Biochemist: The site on this target, a glutaredoxin domain-containing protein from Nitrososphaerota, features a tryptophan on a mostly helical surface. The binder is an antibody Fv, numbered sequentially along each chain.

Target: MTVIFYGYKRCKTSREVEKALRKHGVELRFIDILSEPPSREVLTDLFKKYGIEGIVRRGKEDAKKVFEAWGLDGLLESLRREPGRLIRPIVIKGGEIYAGKDALSIIRPKNRGAGEE

Starting binder: VH: QVQLVESGPGRVKPSQTLSLTCTVSGDSIDSVDAGWNWIRQPAGKELEWIGRIYYMDYTRYNPSLKSRVTISVDRSKNEFSLTLNSVTAADTAVYFCGRTNSGNRLDYWGQGTLVTVSS VL: AIQMTQSPSTLSASVGDRVTITCRASQDISIRFAWYQQKPGKAPKLLIYDASKLQSGVPTRFSGSGSGTEFTLTISSLQPDDFASYYCQQRLGAYTFGRGTKVEIK

In silico complex, binder last:
């Protein structure tokens, strides 16, 4: 199953998550988040799961001000214009979205199939 | 069609707590696209915004009222509420609930409920 | 807080008149500005948002202009349904409203 991976090659967290997912056999479609930022629809889903503070890595106070003045539409447009401010990586598997190291839950067993220890 | 309906007591005694509820239909209180507002208008005076609650309980209050105001949601009833402490006669007004959309536009209003603060 | 100074307080006009209402913000609010209409005993109705954009269902005789600190609502040809109070609102920070303009029959 191919997983969409918005990352940045010079980002430590992106590299760590990418390596871990590939090591566990996850096939990734890597997209450079700085040159091809996620769509408004993807960022809306990310906001639903993580909120403002969870999706902004840099300039959280400015992001809150933008949200208060311009709503969700304004916040997401501002982040798409400066995608370096977004949390990364952003990972999409089968309609589920993950941010940062939370994406490692993709390879962590939740079912009984892996057993306990 | 989004509708908002205010409910609560029409009279509150000075120093007591005013509590109002807004029942929302045609939209979900958990909508990521919406903010849920309280606004009031004393007789013959300008509108005064009280505060707003967004998805994940993000709140913003009018600084002049912040120390006395709480806005909260009841997701099981699709409602949001206003609590205003220590009321005085100056808090007598028509209270409206309202929805802002994802562009922060206050596009739907309830019809309002009069609250009188008197002995 | 951002103060909104609205003028005039009352305006007498006849059907067919061109009506202009102004509002000034105490600081630059860009286009984060709206106009509302309110009739007695009813909730305000959004007319104009983002200073110049017409809300759905609002007649085209209403128009708004301005940015920064100065804003204008214009009714190009006053109709009987337009005798009401009009309020401006800033939407940059904690919302604040003007004191209103009552448009009355002459």
């Amino acid at each position: 199953m191919t997983v969409i991976f918005y990352g940045y090659k010079r980002c430590k967290t992106s590299r760590e998550v990418e390596k871990a997912l590939r090591k566990h056999g996850v096939e990734l479609r890597f997209i450079d988040i700085l040159s091809e930022p996620p769509s408004r629809e993807v960022l809306t889903d990310l906001f639903k799961k993580y909120g403002i503070e969870g999706i902004v890595r840099r300039g959280k106070e400015d992001a809150k001000k933008v949200f208060e003045a311009w709503g969700l539409d304004g916040l997401l447009e501002s982040l798409r214009r400066e995608p370096g401010r977004l949390i990364r990586p952003i990972v999409i598997k089968g309609g589920e979205i993950y941010a940062g190291k939370d994406a490692l839950s993709i390879i962590r067993p939740k079912n009984r199939g892996a057993g306990e220890e | 069609q989004v509708q908002l309906v205010e409910s609560g007591p029409g009279r509150v005694k000075p120093s007591q707590t005013l509590s109002l509820t807004c029942t929302v239909s045609g939209d979900s209180i958990d909508s990521v696209d919406a903010g849920w507002n309280w606004i009031r208008q004393p007789a013959g005076k300008e509108l005064e915004w009280i505060g707003r609650i967004y998805y994940m309980d993000y709140t913003r209050y009018n600084p002049s009222l912040k120390s006395r105001v709480t806005i909260s949601v009841d997701r099981s009833k699709n409602e949001f509420s206003l609590t205003l402490n220590s009321v005085t006669a100056a808090d007598t007004a028509v209270y409206f609930c309202g929805r802002t959309n994802s562009g922060n536009r206050l596009d739907y209003w309830g019809q309002g409920t009069l609250v009188t603060v008197s002995s | 807080a951002i103060q909104m100074t609205q003028s005039p307080s009352t305006l007498s006009a006849s059907v067919g008149d061109r009506v202009t209402i102004t509002c000034r913000a105490s600081q630059d609010i860009s286009i984060r500005f709206a106009w509302y209409q309110q009739k007695p005993g009813k909730a305000p109705k959004l007319l104009i948002y983002d200073a110049s954009k017409l809300q759905s269902g609002v007649p085209t005789r209403f128009s708004g202009s301005g940015s920064g600190t100065e804003f204008t609502l214009t009714i190009s040809s006053l109709q009987p349904d337009d005798f009401a109070s009009y309020y401006c609102q800033q939407r940059l920070g904690a919302y604040t409203f003007g004191r209103g303009t009552k448009v009355e029959i002459k």

How do they meet?

Structural biologist: Light-chain I31 and R32 lie against that tryptophan, target W70. Heavy-chain CDR-H3 reaches target E68 through D73, while CDR-H1 and CDR-H2 cover target F47, K48, I52, F67 and L72. All structures here are computed, as is every verdict on whether a mutation helps, harms or preserves binding.

Biochemist: The first round is heavy-chain S102E+N104Y. S102 hydrogen-bonds to target L72 and D73; N104 bonds to the backbone of target E68 and A69 and touches A69 and W70. Gain, loss, or no real change?

Structural biologist: A predicted loss, with no reliable pose. Glutamate may repel target D73, and tyrosine may be too large for the asparagine's niche, but their effects can't be separated.

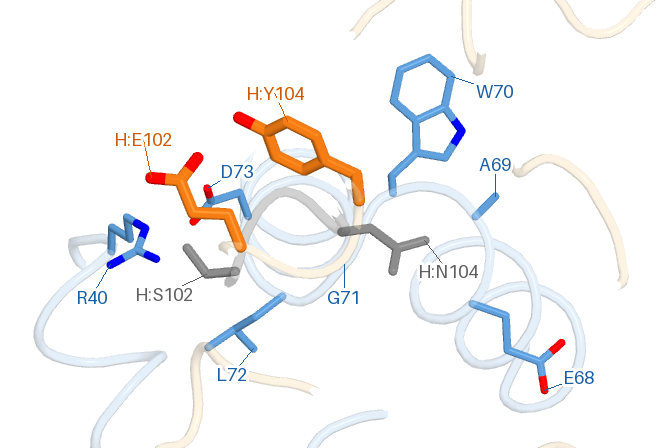
Heavy-chain S102E+N104Y overlaid on the earlier pose near target E68 through D73, with old side chains gray, new ones orange and target residues blue. Throughout, dashed lines are the polar contacts of just the one model drawn; a bond that most other predictions lack is treated as absent in the text.

Biochemist: Heavy-chain Y55 rests on target K48 and hydrogen-bonds to its backbone; light-chain L92 grazes target E68 and A69. Does heavy-chain Y55F + light-chain L92Y outperform the running best?

Structural biologist: No, it is predicted to underperform, and its placement is uncertain. Phenylalanine lacks the hydroxyl that probably makes that bond, though the light-chain mutation could also be responsible.

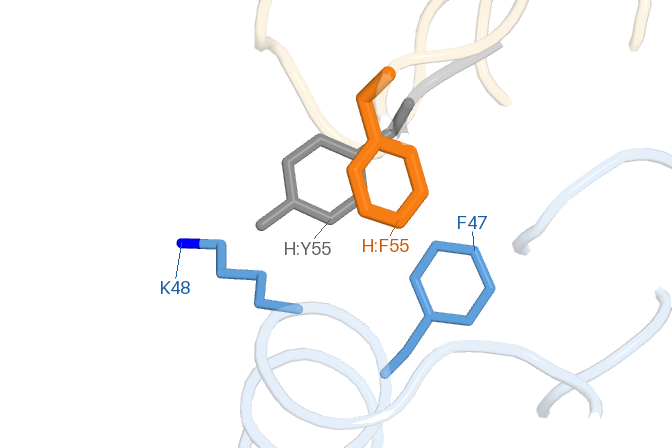
Heavy-chain Y55F overlaid on the earlier pose beside target F47 and K48.

Biochemist: In CDR-H2, heavy-chain Y54 leans on target F67. How would Y54M change engagement?

Structural biologist: Predicted engagement is about unchanged, so Y54 stays. Methionine still meets target F67, and heavy-chain M56 picks up target G51. A flexible hydrophobic side chain apparently substitutes for the ring.

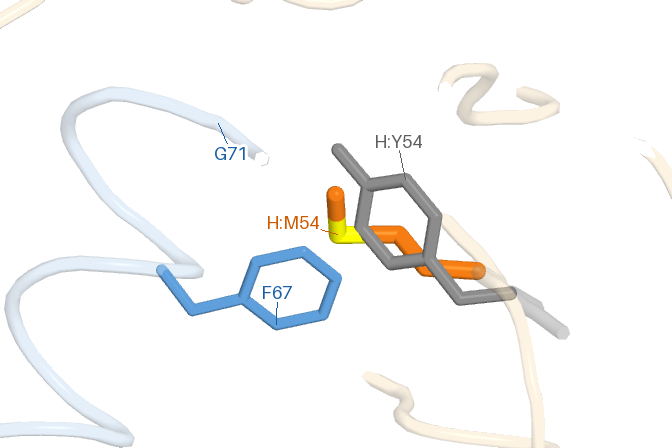
Heavy-chain Y54M with target F67 and G71.

Biochemist: In CDR-L3, light-chain R91 only brushes target E68 and A69. With R91Y, would the binder hold on more firmly?

Structural biologist: Yes, far more firmly in the prediction, and this becomes the running best. The tyrosine itself hardly reaches target A69. Heavy-chain Y54 gains target F47, while heavy-chain N104 gains a backbone bond to target F67 and gives up its A69 bond and W70 contact. Direct contact doesn't explain the gain; perhaps the ring supports neighbouring CDR-H3.

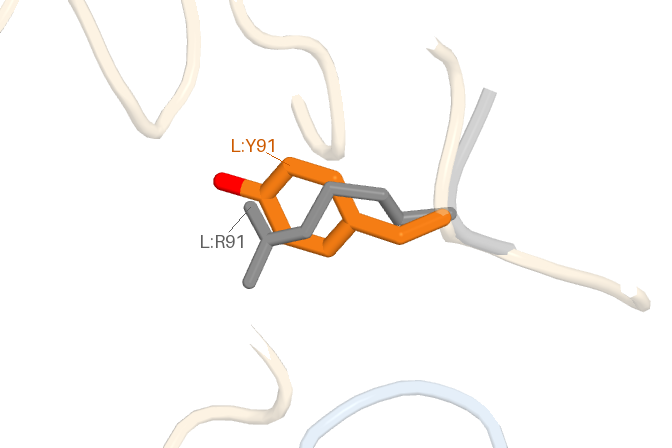
Light-chain R91Y, with no target residue close enough to be drawn.

Biochemist: Heavy-chain G103, in CDR-H3, skims target W70 and D73. Describe the change in predicted affinity from G103P.

Structural biologist: It falls steeply, and no dependable pose emerges. Proline restricts the backbone and removes its amide hydrogen, which plausibly disrupts a loop that binds through its backbone.

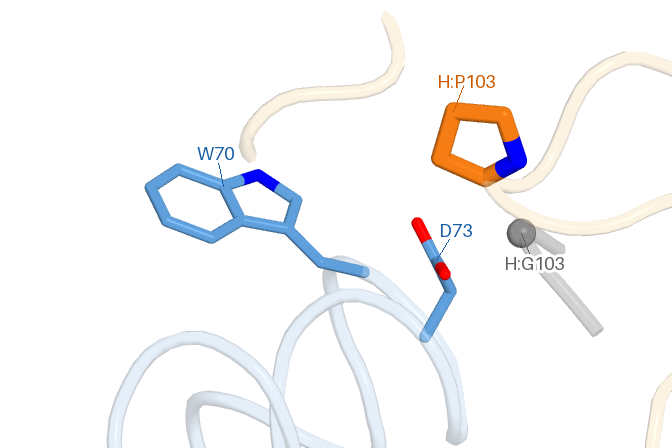
Heavy-chain G103P with target W70 and D73.

Biochemist: Light-chain R32, in CDR-L1, hydrogen-bonds to the backbone of target A69 and lies against W70. Say we introduce R32F: gain, loss, or neither?

Structural biologist: A large predicted loss, with the pose unresolved. A phenyl ring could pack against tryptophan, but cannot donate a hydrogen bond to a backbone carbonyl, which may be what matters.

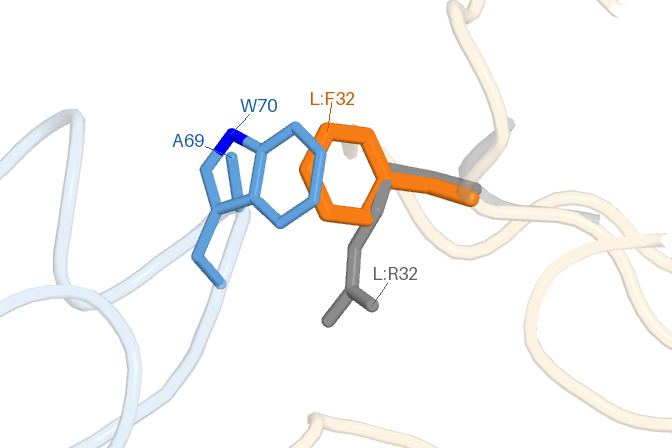
Light-chain R32F overlaid on the earlier pose beside target A69 and W70.

Biochemist: Heavy-chain S102 pairs backbone to backbone with target L72 and D73, and also bonds to the aspartate's side chain. Is it correct that S102L beats the running best?

Structural biologist: Incorrect; it is predicted to do far worse, without a trustworthy pose. Leucine removes the hydroxyl and adds bulk where the backbones approach closely. Crowding would also fit the earlier variant carrying glutamate here.

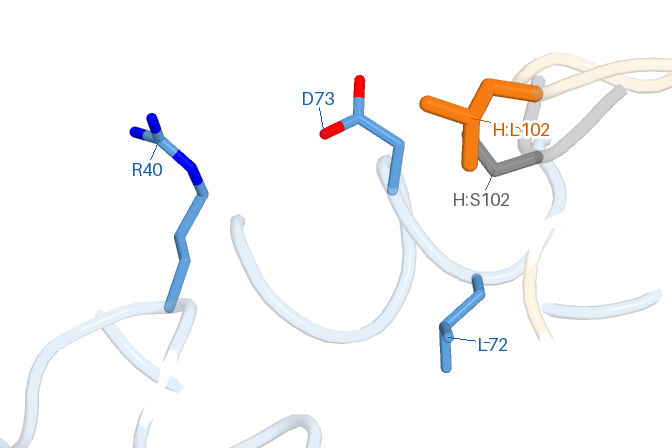
Heavy-chain S102L with target R40, L72 and D73.

Biochemist: Heavy-chain D33, in CDR-H1, has only marginal contact with target L72. What would D33F do to engagement?

Structural biologist: It strengthens predicted engagement and joins R91Y in the running best. The ring settles onto target T44 and L72, probably covering nonpolar surface that a charged aspartate suits poorly.

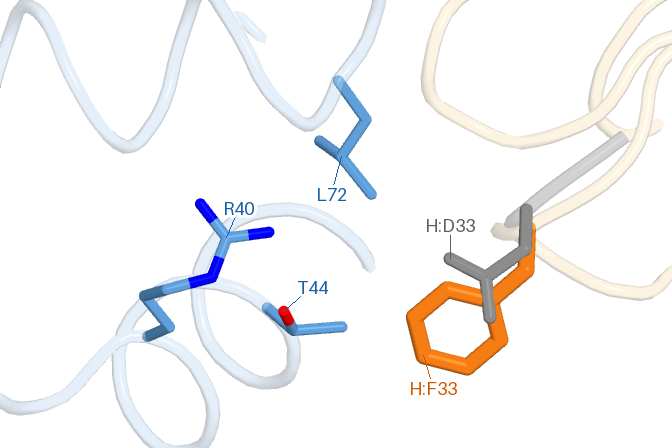
Heavy-chain D33F with target R40, T44 and L72.

Biochemist: Light-chain Y91 just brushes target A69. Would Y91M give a firmer hold?

Structural biologist: No, the predicted hold is much weaker. Methionine brushes A69 too, but the heavy chain's contacts shift: F33 gains target D73, Y55 and Y58 gain target F47, and Y54 loses it. Heavy-chain S102 also loses its backbone pairing with target L72 and D73. With arginine and methionine both inferior, I infer that the tyrosine helps position CDR-H3.

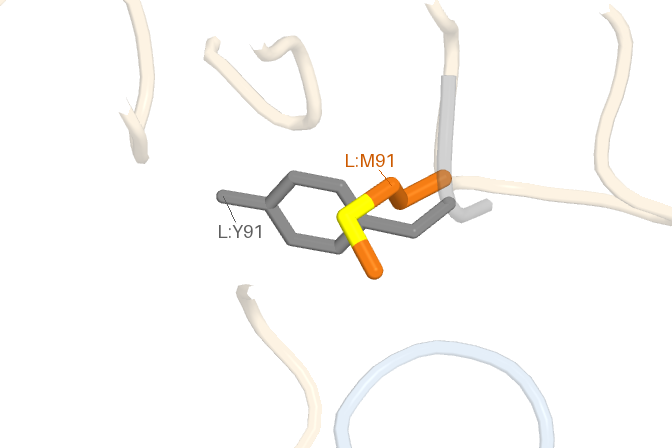
Light-chain Y91M, with no target residue within drawing range.

Biochemist: Light-chain S30 sits at the fringe of target W70. What happens to predicted affinity with S30Y?

Structural biologist: It holds steady, and S30 stays. Tyrosine still only skims target W70, although heavy-chain Y55 gains target F47. This position seems too peripheral for extra bulk to help.

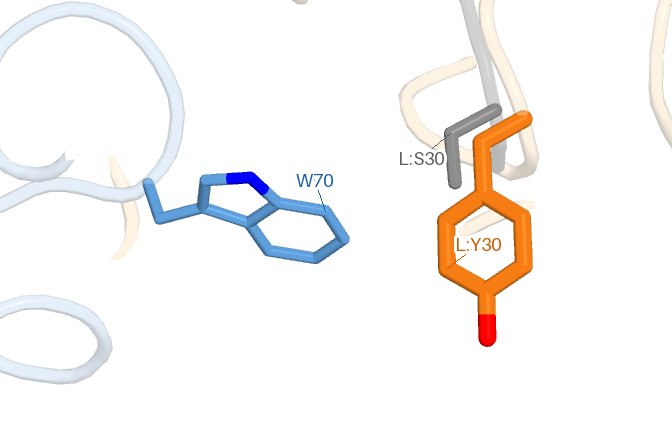
Light-chain S30Y with target W70.

Biochemist: In the running best, heavy-chain Y58 rests against target F67. Is Y58F a gain, a loss, or no real change?

Structural biologist: A predicted loss. The phenylalanine leaves target F67 and hardly touches F47. Only a hydroxyl is removed, so it may help seat the ring. Y58 bonds to the backbone of target I52 in the starting design, but that bond is absent from the running best, leaving the explanation tentative.

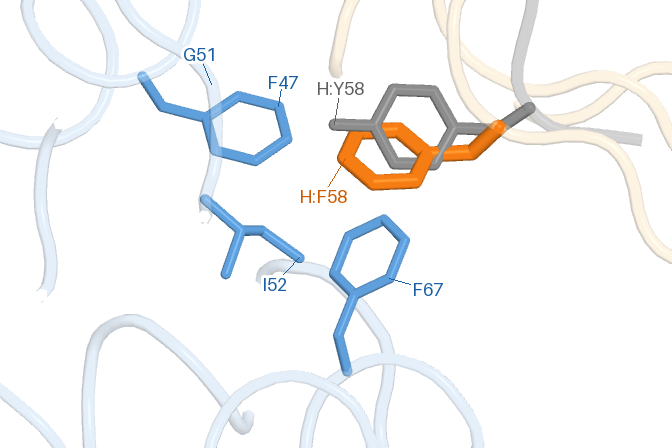
Heavy-chain Y58F with target F47, G51, I52 and F67.

Biochemist: Heavy-chain R60 forms a salt bridge with target E68. Does R60N outperform the running best?

Structural biologist: No, it underperforms in the prediction. Asparagine touches and hydrogen-bonds to target E68, and heavy-chain Y58 gains target I52. However, heavy-chain V32 loses target L72, heavy-chain Y54 loses target F47, and light-chain I31 loses target W70. A short, neutral group seems a poor replacement for the charge pair.

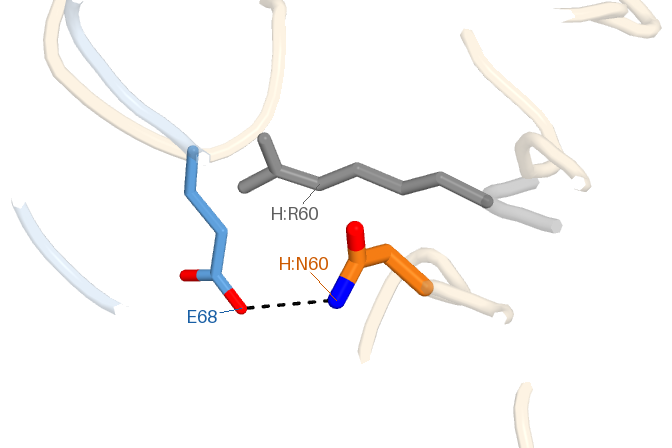
Heavy-chain R60N with target E68.

Biochemist: And how would heavy-chain R60P, replacing that same partner of target E68, affect engagement?

Structural biologist: It weakens predicted engagement. Proline makes no lasting target contact, though heavy-chain Y58 now meets target E68. Heavy-chain V32 and Y54 lose the same contacts as before, and heavy-chain N104 loses its bond to target F67. Both replacements suggest that the salt bridge steadies the wider interface.

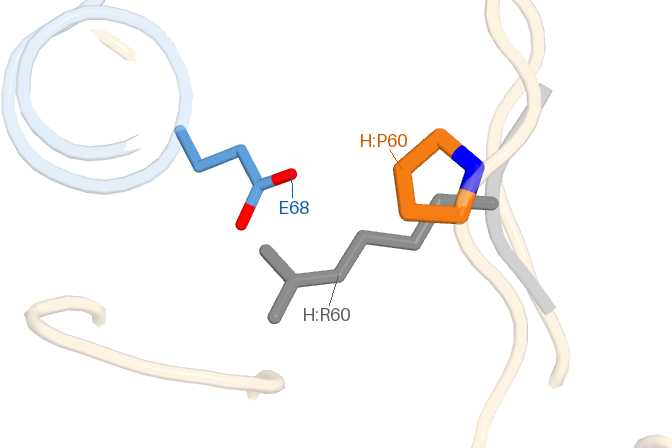
Heavy-chain R60P with target E68.

Biochemist: Heavy-chain Y54 now packs against target F47 and F67, and the backbone of heavy-chain G103 bonds to target D73. Would Y54K+G103V grip more firmly?

Structural biologist: No, far less firmly by prediction, and without a credible pose. Lysine brings charge to an aromatic patch that tolerates methionine, while branched valine may strain CDR-H3. Either or both could be responsible.

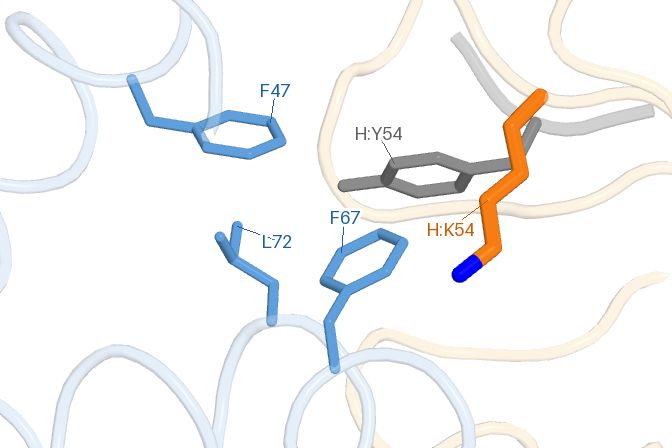
Heavy-chain Y54K overlaid on the earlier pose near target F47, F67 and L72.

Biochemist: Back to light-chain R32, with its bond to target A69 and its packing against W70. Describe predicted affinity after R32L.

Structural biologist: It drops sharply, and the placement is unreliable. Like phenylalanine, leucine offers hydrophobic surface but no side-chain donor, so nonpolar packing alone appears insufficient.

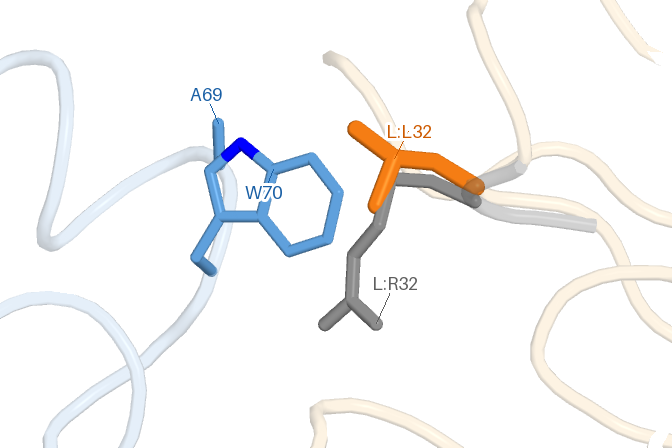
Light-chain R32L overlaid on the earlier pose next to target A69 and W70.

Biochemist: Light-chain R32Q puts an amide in place of that arginine beside target A69 and W70. Gain, loss, or little change?

Structural biologist: A large predicted loss, again with no settled pose. Glutamine can donate hydrogen bonds, so that ability isn't enough either. Arginine probably succeeds by combining reach, donors and a positive charge, which suits a tryptophan ring.

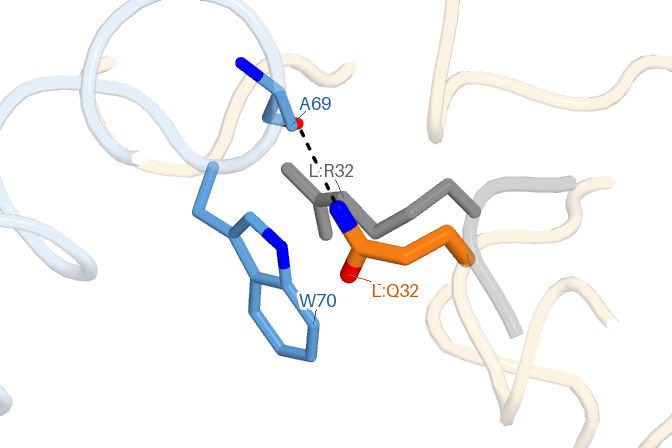
Light-chain R32Q with target A69 and W70.

Biochemist: Heavy-chain G103 bonds through its backbone to target D73, and light-chain L92 now rests on target A69. Is it correct that heavy-chain G103S + light-chain L92W outperforms the running best?

Structural biologist: Correct, it is predicted to do better and becomes the running best. The serine hydrogen-bonds to target D73, and the tryptophan spans target A69 and W70. Serine may fit because it is small and polar, unlike proline or valine, while the indole broadens the packing. Neither mutation appears alone, so neither can take the credit.

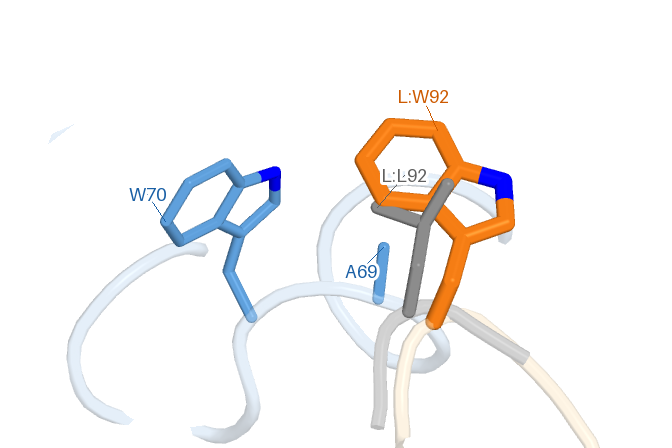
Light-chain L92W with target A69 and W70.

Biochemist: Which design is best overall?

Structural biologist: That one, carrying heavy-chain D33F+G103S and light-chain R91Y+L92W. It is predicted to bind far better than the start, with a confidently modelled interface.

Final binder: VH: QVQLVESGPGRVKPSQTLSLTCTVSGDSIDSVFAGWNWIRQPAGKELEWIGRIYYMDYTRYNPSLKSRVTISVDRSKNEFSLTLNSVTAADTAVYFCGRTNSSNRLDYWGQGTLVTVSS VL: AIQMTQSPSTLSASVGDRVTITCRASQDISIRFAWYQQKPGKAPKLLIYDASKLQSGVPTRFSGSGSGTEFTLTISSLQPDDFASYYCQQYWGAYTFGRGTKVEIK

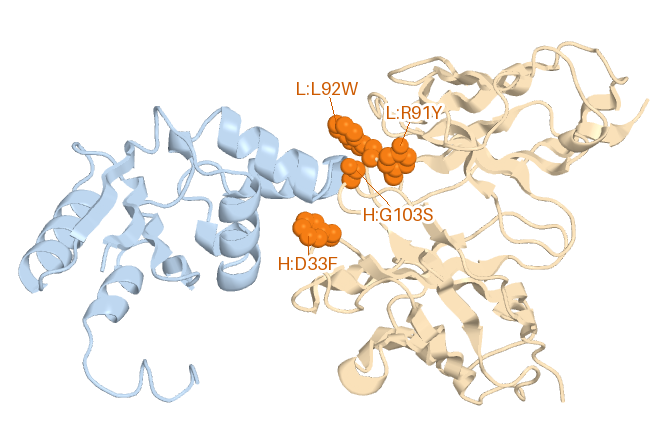
The whole final complex, with the target pale blue, the binder pale orange and side chains that differ from the start as orange spheres.

Biochemist: So what does this target want from a binder?

Structural biologist: Around target A69 and W70, the predictions favor arginine at light-chain 32, flanked by light-chain I31 and W92. Light-chain 91 favors tyrosine, apparently as indirect support. Target L72 and D73 suit small residues in CDR-H3: serine at heavy-chain 102, and serine or glycine at 103. Heavy-chain N104 bonds to the backbone of target F67 and E68, and the E68 side chain favors a salt bridge from heavy-chain R60.

The surface formed by target T44, F47, K48, F67 and L72 suits hydrophobic cover: heavy-chain V32, phenylalanine at 33, tyrosine or methionine at 54, and tyrosines at 55 and 58, though the case for 55 rests on a paired mutation.

The predictions argue against replacing light-chain R32 or heavy-chain R60, removing the ring at light-chain 91 or the hydroxyl at heavy-chain 58, and putting bulk at heavy-chain 102 or proline at 103.